# Reading an antibody interface on a Fis family regulator, one substitution at a time

The surface this antibody covers is mostly helical, with a few loop residues at its edge. It mixes two characters: acidic side chains along one helix, and greasy patches with aromatic and aliphatic side chains, with some arginines nearby. A binder here has to pair charges in some places and bury oily surface in others. The target is a Fis family transcriptional regulator from Burkholderiaceae, and the chain shown may be only one domain of it.

Target sequence: MSLENHLALAAVQAGAGGQAQMSCLLRVVYLAWFLRDVIPADVDIELVRQGERVLESCIERAVASRKWALQADELNIVGQILSLHDAQLAAAPSHQYVREWEQLQAFLKSGRASVLDS

Starting design, heavy and light variable domains: VH: EVQLQQSGPGLVKPSQTLSLTCAISGDSIDKFRQYHNWIRQSPSRGLEWLGRTRILDKWTNDYAVSVKSRITINPDTSKNQFSLQLNSVTPEDTAVYYCARTRLNRAGDSFSIIVLVWGQGTMVTVSS VL: QAVVTQPASVSGSPGQSITISCTGTSSDVEDFDYVSWYQQHPGKAPKLIIYEVSNRPSGISYRFSGSKSGNTASLTISGLQAEDEANYYCSSNIGLISFGGGTKVTVL

A model of the two together, with the target as the first chain:
């Protein structure tokens, strides 16, 4: 749900995030890619790759510190993905959302690191 | 295939410095998300993580609180090695010392740190 | 940093299944989703046998399986064989590495 996604980003922005918020935001990055055909504007794969990379960088920084925080430029990239996903949720027919949600679940169960690998 | 080969003396006198080296073959020490660790094992303490070196923007070290005042881990990219120095040793530092390579593993929305490769172990005895 | 607890020993007869528990003291169940298991035979380095609760690295027998419930992870060895006699360590971490005290498995 969009509220959960924005609450996760707000928690990370405030430096109060945790592992669950990182997993939530990674899930949104990939769902936004799966729903790429829902809106007329082309979804930029590079924006999605950037989202993946900034979340990974945050994870690496938090490994020892346990401080799950995004830097200002990283927050901007993740914020753009959340805005894109909000537009997708507003535009997506229920059957298309369900289909792409099922594709996301299959991907997550597969153990693959990313769907964005060339 | 990545392999870790340890070297260093097995006997160290109290109050001296324990020094060990771990050589990496099959991959580079400065690989993204690959961290290089020292772990020791004794009957009284079991497996004990001591610290690691990793490359973020620059080489960054994380040390266990129990040894933080005495430990140094140094990467050497030109030799593809990393070292352990543990100062002011006592008989309580007697243990088998392992170097270990860990990976920050990510699968979709999940992530973890796992120990992929262990060195062969070096028995270090601290005794007069 | 999470402290993890294991039983000191578990035994079984050849062909049986045994289960080793690994219990965290933290109430954060999500941290426990990252449990790994290591097998160590005498005189040898530990070997990774399970990561991320239930995943087997390449080359690890299907007889080894992992699961979790709440803050307890479990390693199950089915079809117990003599070579399974070893020490088994769990590790729970995303930050600093923490190992359990180890469980000695004896094959009767």
């Amino acid at each position: 749900m969009s509220l959960e996604n924005h609450l996760a980003l707000a928690a990370v922005q405030a430096g109060a995030g945790g592992q669950a918020q990182m997993s939530c935001l990674l899930r949104v990055v990939y769902l936004a890619w799966f729903l790429r055909d829902v809106i007329p504007a082309d979804v930029d794969i590079e924006l999605v790759r950037q989202g993946e990379r900034v979340l990974e960088s945050c994870i690496e920084r938090a490994v020892a510190s346990r401080k799950w925080a995004l830097q200002a430029d990283e927050l901007n990239i993740v914020g753009q993905i959340l805005s894109l996903h909000d537009a997708q949720l507003a535009a997506a027919p229920s059957h298309q959302y369900v289909r792409e949600w099922e594709q996301l679940q299959a991907f997550l169960k597969s153990g693959r690191a990313s769907v964005l690998d060339s | 295939e990545v392999q870790l080969q340890q070297s260093g003396p097995g006997l160290v006198k109290p109050s001296q410095t324990l020094s060990l080296t771990c050589a990496i073959s099959g991959d580079s020490i400065d690989k993204f998300r690959q961290y290089h660790n020292w772990i020791r094992q004794s009957p009284s303490r079991g497996l004990e993580w001591l610290g690691r070196t990793r490359i973020l923007d620059k080489w960054t070290n994380d040390y266990a609180v129990s040894v933080k005042s005495r430990i140094t881990i140094n990467p050497d990219t030109s030799k593809n090695q990393f070292s352990l120095q543990l100062n002011s040793v006592t008989p309580e530092d007697t243990a088998v010392y392992y170097c270990a390579r860990t990976r920050l593993n990510r699968a979709g929305d999940s992530f973890s740190i796992i120990v992929l490769v262990w060195g062969q172990g070096t028995m270090v005895t601290v005794s007069s | 940093q999470a402290v993890v607890t294991q039983p000191a020993s578990v035994s079984g007869s050849p062909g049986q299944s045994i289960t080793i528990s690994c219990t965290g003291t933290s109430s954060d169940v999500e941290d426990f989703d990252y449990v790994s298991w290591y097998q160590q035979h005498p005189g040898k380095a530990p070997k990774l046998i399970i990561y991320e609760v239930s995943n087997r690295p390449s080359g690890i027998s299907y007889r080894f399986s992992g699961s979790k419930s709440g803050n307890t992870a479990s390693l199950t060895i089915s079809g117990l064989q003599a070579e399974d006699e070893a020490n088994y360590y769990c590790s729970s971490n995303i930050g600093l590495i923490s190992f359990g005290g180890g469980t000695k498995v004896t094959v009767l």

Residues are numbered sequentially along each chain, not by an antibody scheme. Every structure here is modelled, and every verdict on binding is a prediction drawn from the modelled interface; nothing is measured.

In the starting design, heavy R33 pairs with target E56, heavy Y35 and R54 both hold target E60, and heavy F111 sits among target Q19, M22, I59 and W68. On the light chain, D31 pairs with target R66. Each mutant below is compared with the working design, meaning the best-ranked one so far.

## Heavy Y to M at position 35, heavy R to W at position 54

Y35, in CDR-H1, hydrogen-bonds to target E60 and packs against it. R54, in CDR-H2, hydrogen-bonds to the backbone of E60. Modelled in complex with the target, this double mutant is seemingly no different as a binder, so the working design stays. M35 only grazes target V63, while W54 lies on V63 and A64. Heavy R33 also gains a salt bridge with E60, which may offset the lost hydrogen bonds.

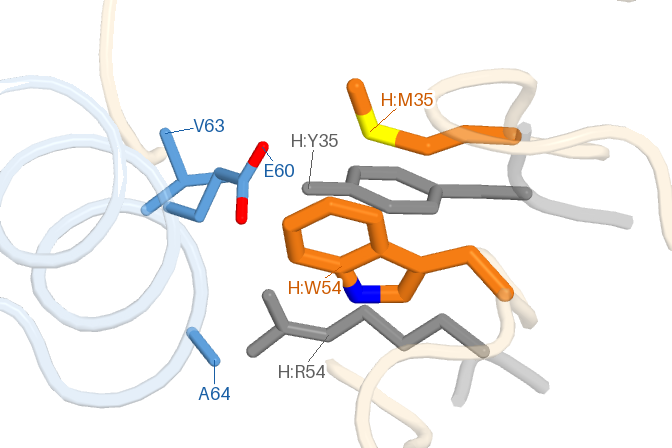
Close-up of heavy Y to M at position 35 and R to W at position 54, near target E60, V63 and A64, with old side chains gray, new ones orange and target residues blue. Here and below, any dashes link polar atoms that lie close in one sampled model; the text follows the consensus of the predictions, so the two can differ.

## Heavy L to K at position 56

L56, in CDR-H2, packs on target E60. The predicted effect of this substitution on the binder's hold is a much looser grip, and L56 stays. K56 still reaches E60 and touches S57 too, so the contacts alone don't explain the drop. One plausible cost is that lysine's charge must give up water to sit where an oily leucine sat.

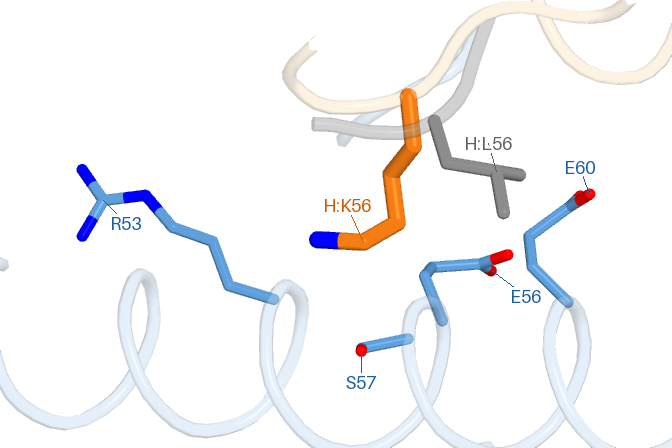
Close-up of heavy L to K at position 56, with the old binder laid onto the new pose, near target R53, E56, S57 and E60.

## Heavy Y to L at position 35

Y35 is the CDR-H1 residue that hydrogen-bonds to and packs on target E60. What leucine does to predicted binding, relative to the working design, is reduce it severely, so tyrosine stays. The model settles on no reliable arrangement to inspect. Leucine can't hydrogen-bond through its side chain, but neither can methionine, which holds even alongside W54. The missing bond is therefore not a full explanation.

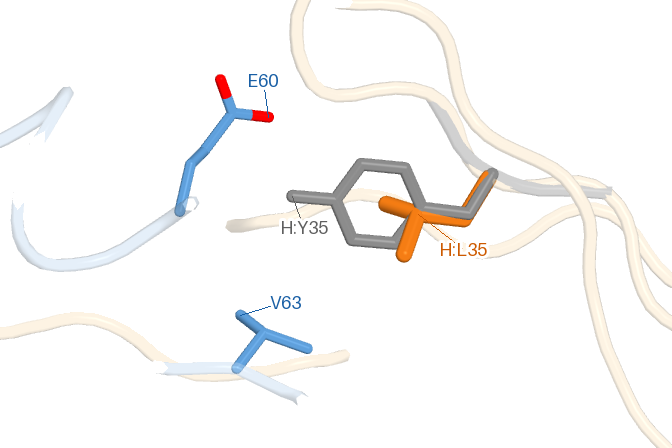
Close-up of heavy Y to L at position 35, with the mutant laid onto the earlier design's pose, near target E60 and V63.

## Heavy R to K at position 54

R54 reaches the backbone of target E60 from CDR-H2. Scored as a prediction, the lysine mutant gets a neutral verdict, and the working design is unchanged. K54 packs on E60 and forms a salt bridge with it, though the whole pose shifts and heavy D109 loses its salt bridge with target R27. Keeping a positive charge beside an acidic residue probably helps this swap break even.

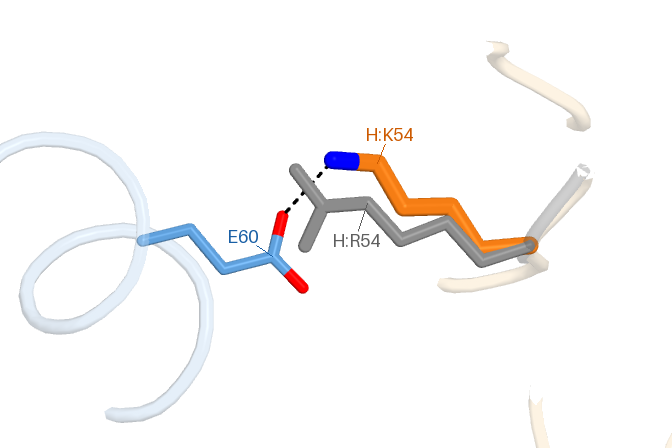
Close-up of heavy R to K at position 54, with the old binder laid onto the new pose, near target E60.

## Heavy T to L at position 60, light G to H at position 95

T60, in CDR-H2, has no steady contact with the target. G95, in CDR-L3, just brushes target V63 and R66. Recognition of the target is predicted to be better in this mutant, and both substitutions carry forward. L60 still finds no lasting contact. H95 hydrogen-bonds to the backbone of A62 and V63 and packs on V63 and R66. The visible new contacts thus point to histidine, which has a side chain where glycine has none, but the pair is never split, so the credit stays shared.

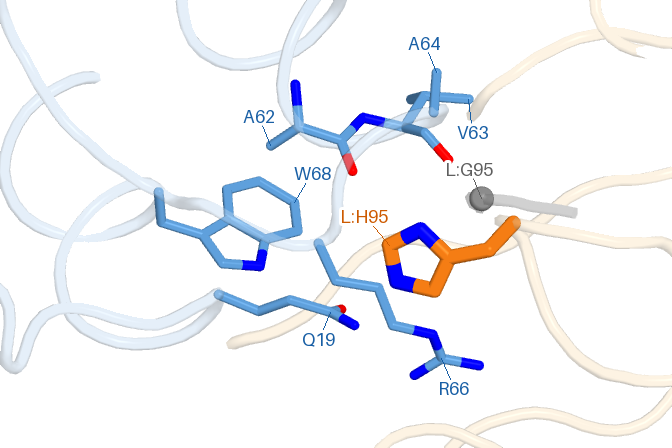
Close-up of light G to H at position 95, near target Q19, A62, V63, A64, R66 and W68.

## Heavy L to Y at position 56, heavy F to V at position 111

In the updated working design, L56 packs on target S57 and E60. F111, in CDR-H3, packs on Q19, I59 and W68, and its backbone hydrogen-bonds to Q19. Modelled with the target, the double mutant is seemingly a far weaker binder and is dropped. No dependable pose emerges. Valine is smaller than phenylalanine and has no ring, so it may fill the oily site poorly, but the tyrosine could equally be at fault.

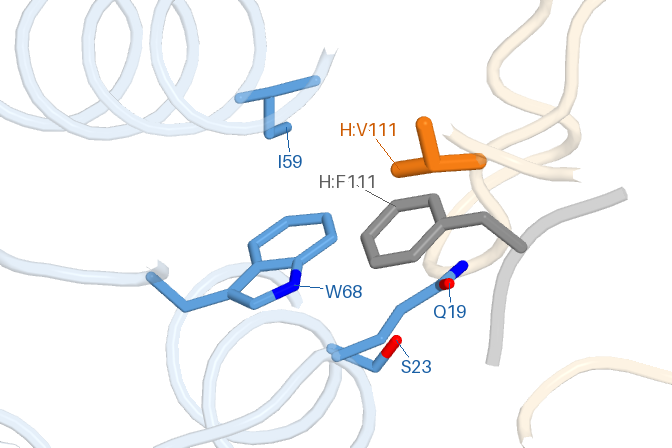
Close-up of heavy F to V at position 111, near target Q19, S23, I59 and W68.

## Heavy Y to M at position 35, heavy R to A at position 54

Y35 still bonds to and packs on target E60. R54 now forms a salt bridge with E60 as well as bonding to its backbone, and it packs on V63. The predicted effect on the binder's hold is neither tighter nor looser, so nothing carries forward. The pose shifts: M35 packs on V63, A54 scarcely meets A64, and heavy R33 pairs with E60. That new charge pair may stand in for the one R54 gives up.

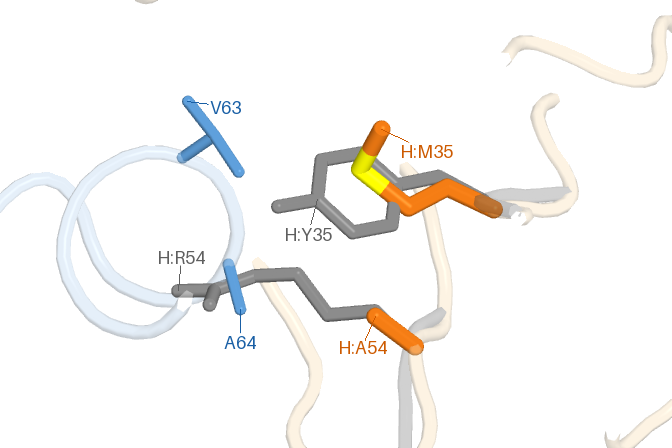
Close-up of heavy Y to M at position 35 and R to A at position 54, with the old binder laid onto the new pose, near target V63 and A64.

## Heavy S to P at position 110, light E to F at position 30

S110, in CDR-H3, hydrogen-bonds to target Q19, and light E30, in CDR-L1, packs on the same glutamine. What this mutant does to predicted binding, relative to the working design, is reduce it greatly, and both residues revert. The model gives no trustworthy pose. Proline lacks serine's hydroxyl and stiffens the loop, either of which could hurt, but the light-chain substitution can't be ruled out as the cause.

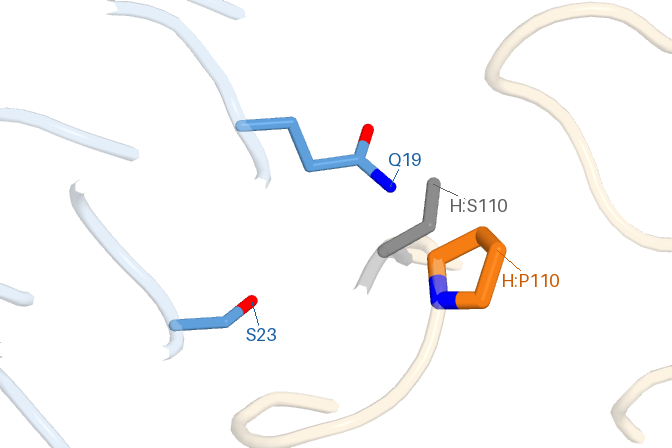
Close-up of heavy S to P at position 110, near target Q19 and S23.

## Heavy L to I at position 104, light D to T at position 31

L104, in CDR-H3, lightly touches target I59, E60 and V63. D31, in CDR-L1, forms a salt bridge with target R66. Scored as a prediction, the mutant earns a plain loss, and the working design stands. I104 keeps the same light contacts, whereas T31 has no charge to offer R66 and only skims it. That makes the lost salt bridge the likelier reason, though the two substitutions are not separated.

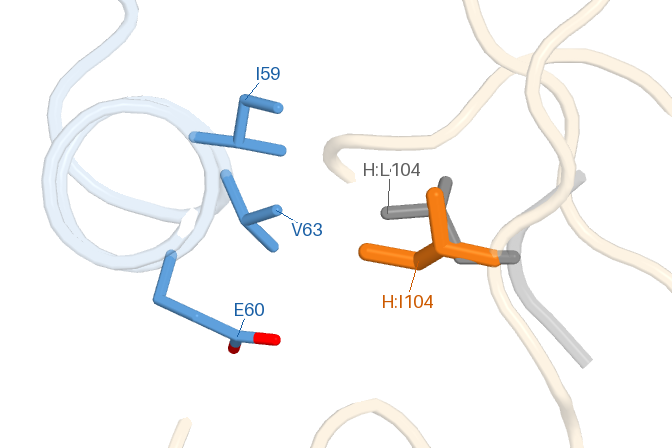
Close-up of heavy L to I at position 104, near target I59, E60 and V63.

## Heavy R to L at position 106

R106, in CDR-H3, packs on target L26, Y30 and F107, and hydrogen-bonds to Y30 and to the backbone of R112. In this mutant, recognition of the target is predicted to be far better, and leucine joins the working design. L106 packs on S23, L26 and L108. With only one substitution made, the gain belongs to it. A likely reason is that an oily side chain suits this largely oily spot better than a charged one, even at the price of hydrogen bonds.

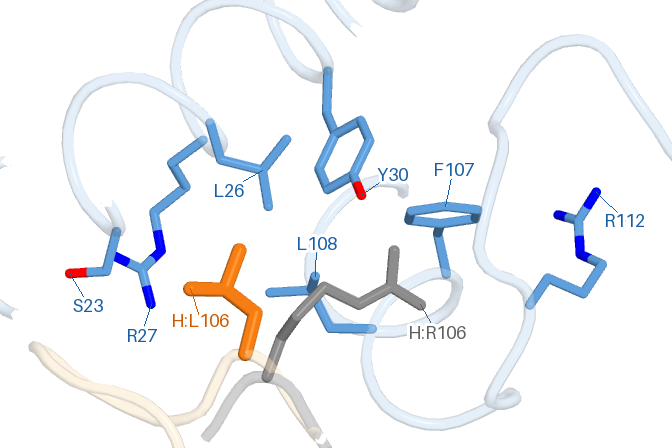
Close-up of heavy R to L at position 106, near target S23, L26, R27, Y30, F107, L108 and R112.

## Heavy R to F at position 54, heavy L to K at position 56

R54 bonds to the backbone of target E60, pairs with its charge and packs on V63. L56 packs on S57 and E60. Modelled with the target, this mutant is seemingly a much weaker binder, and neither substitution is kept. The pose moves, F54 hardly meets E60, and K56 forms a salt bridge with E56 while heavy R33 loses its packing there. Phenylalanine can't replace arginine's charge, but the result doesn't say which substitution does the damage.

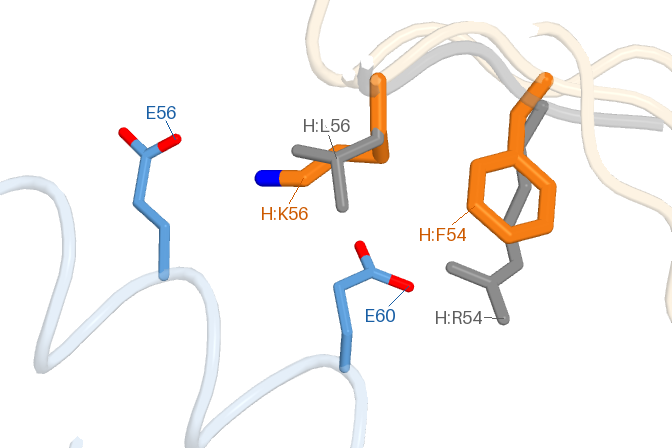
Close-up of heavy R to F at position 54 and L to K at position 56, with the old binder laid onto the new pose, near target E56 and E60.

## Heavy R to F at position 54, heavy D to S at position 57

R54 holds target E60 and V63 as before, while D57, also in CDR-H2, has no steady contact. The predicted effect on the binder's hold is a far looser one, and the working design remains. F54 packs on E60 without arginine's polar bonds, and S57 touches nothing lasting. Lost charge may contribute, yet alanine and tryptophan at position 54 broke even beside M35, so it can't be the whole story.

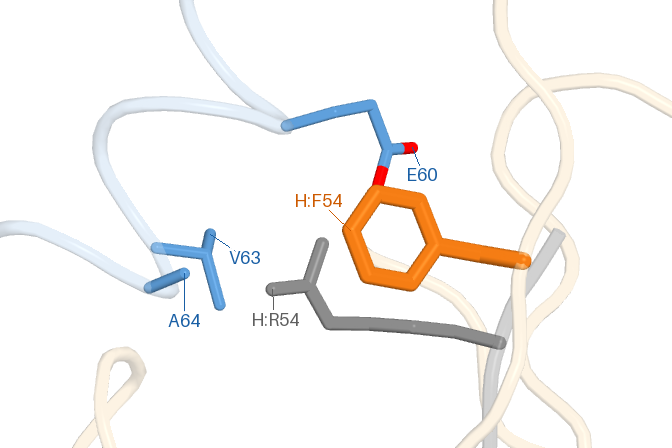
Close-up of heavy R to F at position 54, near target E60, V63 and A64.

## Heavy D to S at position 57, light I to L at position 94

D57 has no lasting target contact, and light I94, in CDR-L3, packs on target W68. What this mutant does to predicted binding, relative to the working design, is reduce it heavily, so both residues return. L94 packs on Q19 instead of W68, and heavy R33 and R54 lose packing on E56 and V63. Those changes look modest beside the size of the drop, and the contacts don't fully explain it.

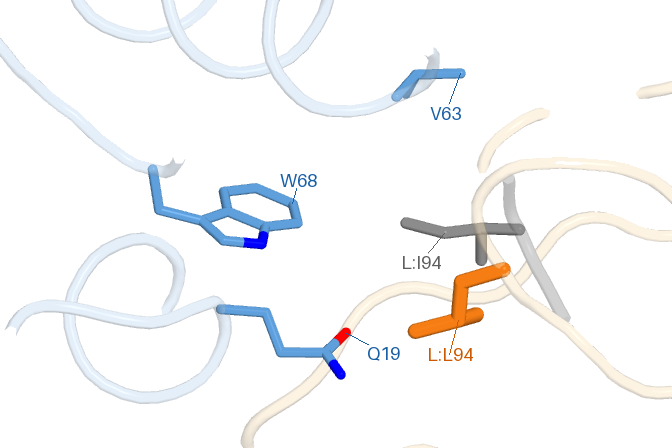
Close-up of light I to L at position 94, near target Q19, V63 and W68.

## Heavy R to F at position 54, light I to L at position 94

Here R54, with its hold on target E60 and V63, and light I94, packed on W68, change together. Scored as a prediction, the verdict is a large loss, and the working design is untouched. With no reliable pose, there are no new contacts to read. Phenylalanine again removes a charge that faces E60, but its share of the loss can't be separated from leucine's.

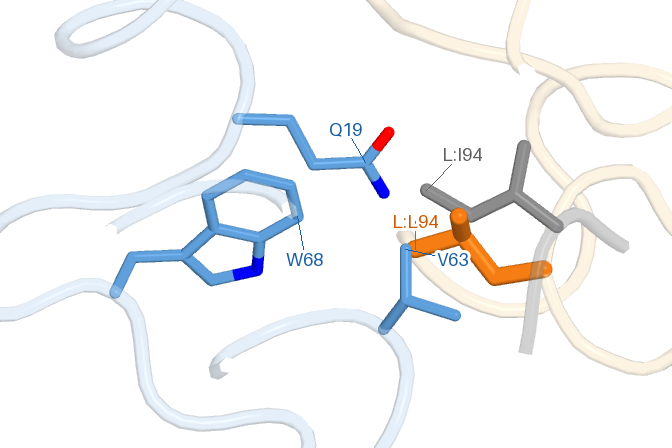
Close-up of light I to L at position 94 in the mutant that also carries heavy R to F at position 54, near target Q19, V63 and W68.

## Heavy Y to G at position 35, light E to F at position 30

Y35 bonds to and packs on target E60, and light E30 packs on Q19. Recognition of the target is predicted to be far poorer in this mutant, and it is set aside. Neither new residue keeps a steady contact, and light D28 and D31 both lose their salt bridges with R66. Glycine has no side chain to replace tyrosine's, which probably matters, but the light-chain losses mean the blame may be shared.

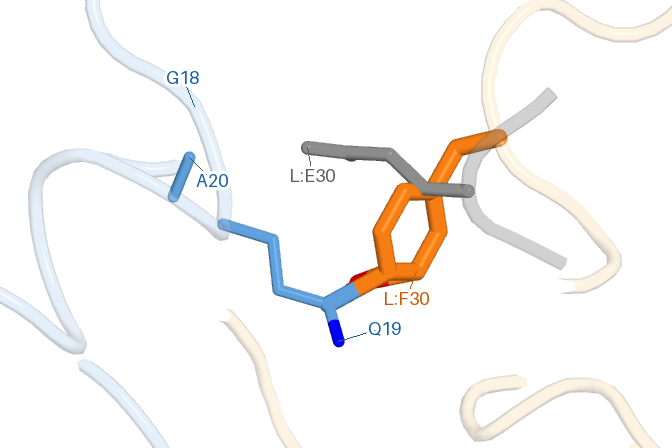
Close-up of light E to F at position 30, near target G18, Q19 and A20.

## Heavy L to K at position 56, heavy D to M at position 109

L56 packs on target S57 and E60, and the backbone of D109, in CDR-H3, hydrogen-bonds to S23. Modelled with the target, the double mutant is seemingly a far weaker binder, and the working design holds. No pose is firm enough to interpret. Lysine again puts a charge where leucine sat, and methionine removes one at position 109, so either could be responsible.

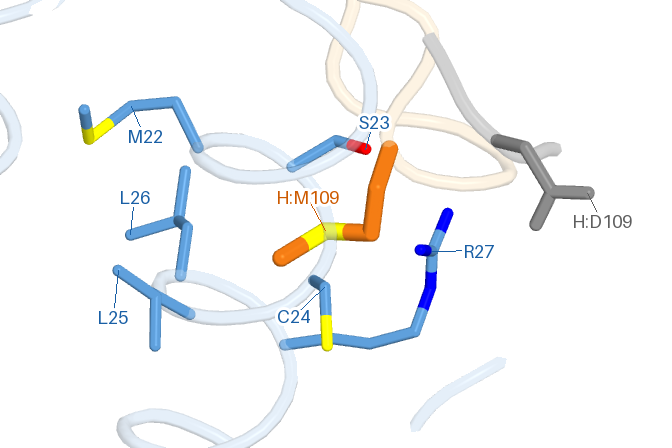
Close-up of heavy D to M at position 109, with the mutant laid onto the earlier design's pose, near target M22, S23, C24, L25, L26 and R27.

## Heavy L to K at position 56, in the current working design

L56 still packs on target S57 and E60, now with L106, H95 and heavy L60 in place. The predicted effect of lysine alone on the binder's hold is again much looser, and leucine stays. K56 touches E56, S57 and E60, but heavy R33 loses both its packing and its salt bridge with E56, and the F111 backbone loses its bond to Q19. A second positive charge near E56 may disturb the R33 pairing.

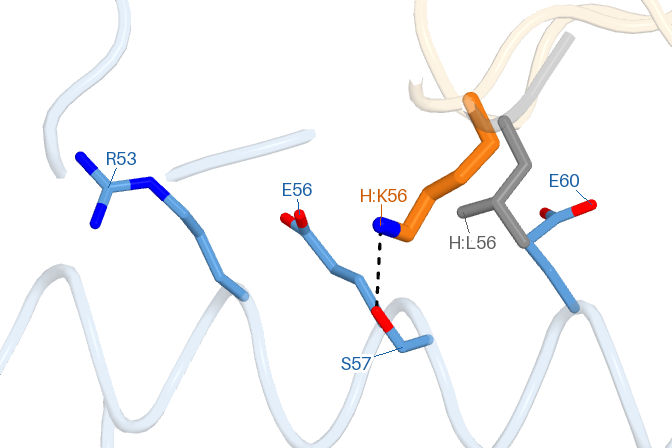
Close-up of heavy L to K at position 56, near target R53, E56, S57 and E60.

## The design that ranks highest

The highest-ranked design is the one that gained heavy R to L at position 106 on top of heavy T to L at position 60 and light G to H at position 95. It is predicted to bind far better than the start.

Final design, heavy and light variable domains: VH: EVQLQQSGPGLVKPSQTLSLTCAISGDSIDKFRQYHNWIRQSPSRGLEWLGRTRILDKWLNDYAVSVKSRITINPDTSKNQFSLQLNSVTPEDTAVYYCARTRLNLAGDSFSIIVLVWGQGTMVTVSS VL: QAVVTQPASVSGSPGQSITISCTGTSSDVEDFDYVSWYQQHPGKAPKLIIYEVSNRPSGISYRFSGSKSGNTASLTISGLQAEDEANYYCSSNIHLISFGGGTKVTVL

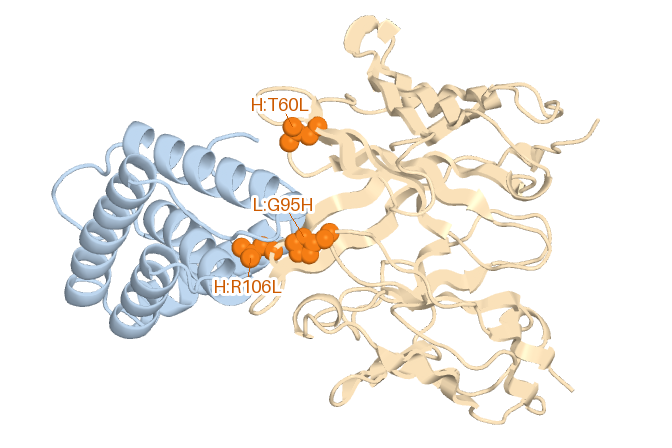
The whole final complex, with the target pale blue, the binder pale orange and the side chains that differ from the start shown as orange spheres.

## What this target wants from a binder

The predictions favor matching each side chain to its patch. Against target S23, L26 and L108, they favor an oily residue at heavy 106; leucine over arginine there is the clearest gain. At heavy 56 they favor leucine, and lysine is the thing to avoid: it fails alone in two backgrounds, despite the acidic residues nearby.

Around target E56 and E60, the models rely on heavy R33, Y35 and R54. Lysine is an even trade at 54. Alanine and tryptophan also break even there, but only beside M35, while phenylalanine falls far behind in every pairing tried. At 35, tyrosine is the safe choice: leucine alone does badly, glycine does badly in a pair, and methionine is seen only with a change at 54.

Near target Q19, I59 and W68, keeping heavy F111 and S110 looks prudent, though their replacements were tested only in pairs. On the light chain, acidic D28 and D31 suit target R66, and H95 adds contacts with A62, V63 and R66, with its benefit still shared with heavy L60. Light E30 and I94 and heavy D57, L104 and D109 also changed only in losing pairs, so the predictions favor leaving them alone without showing how much each one matters.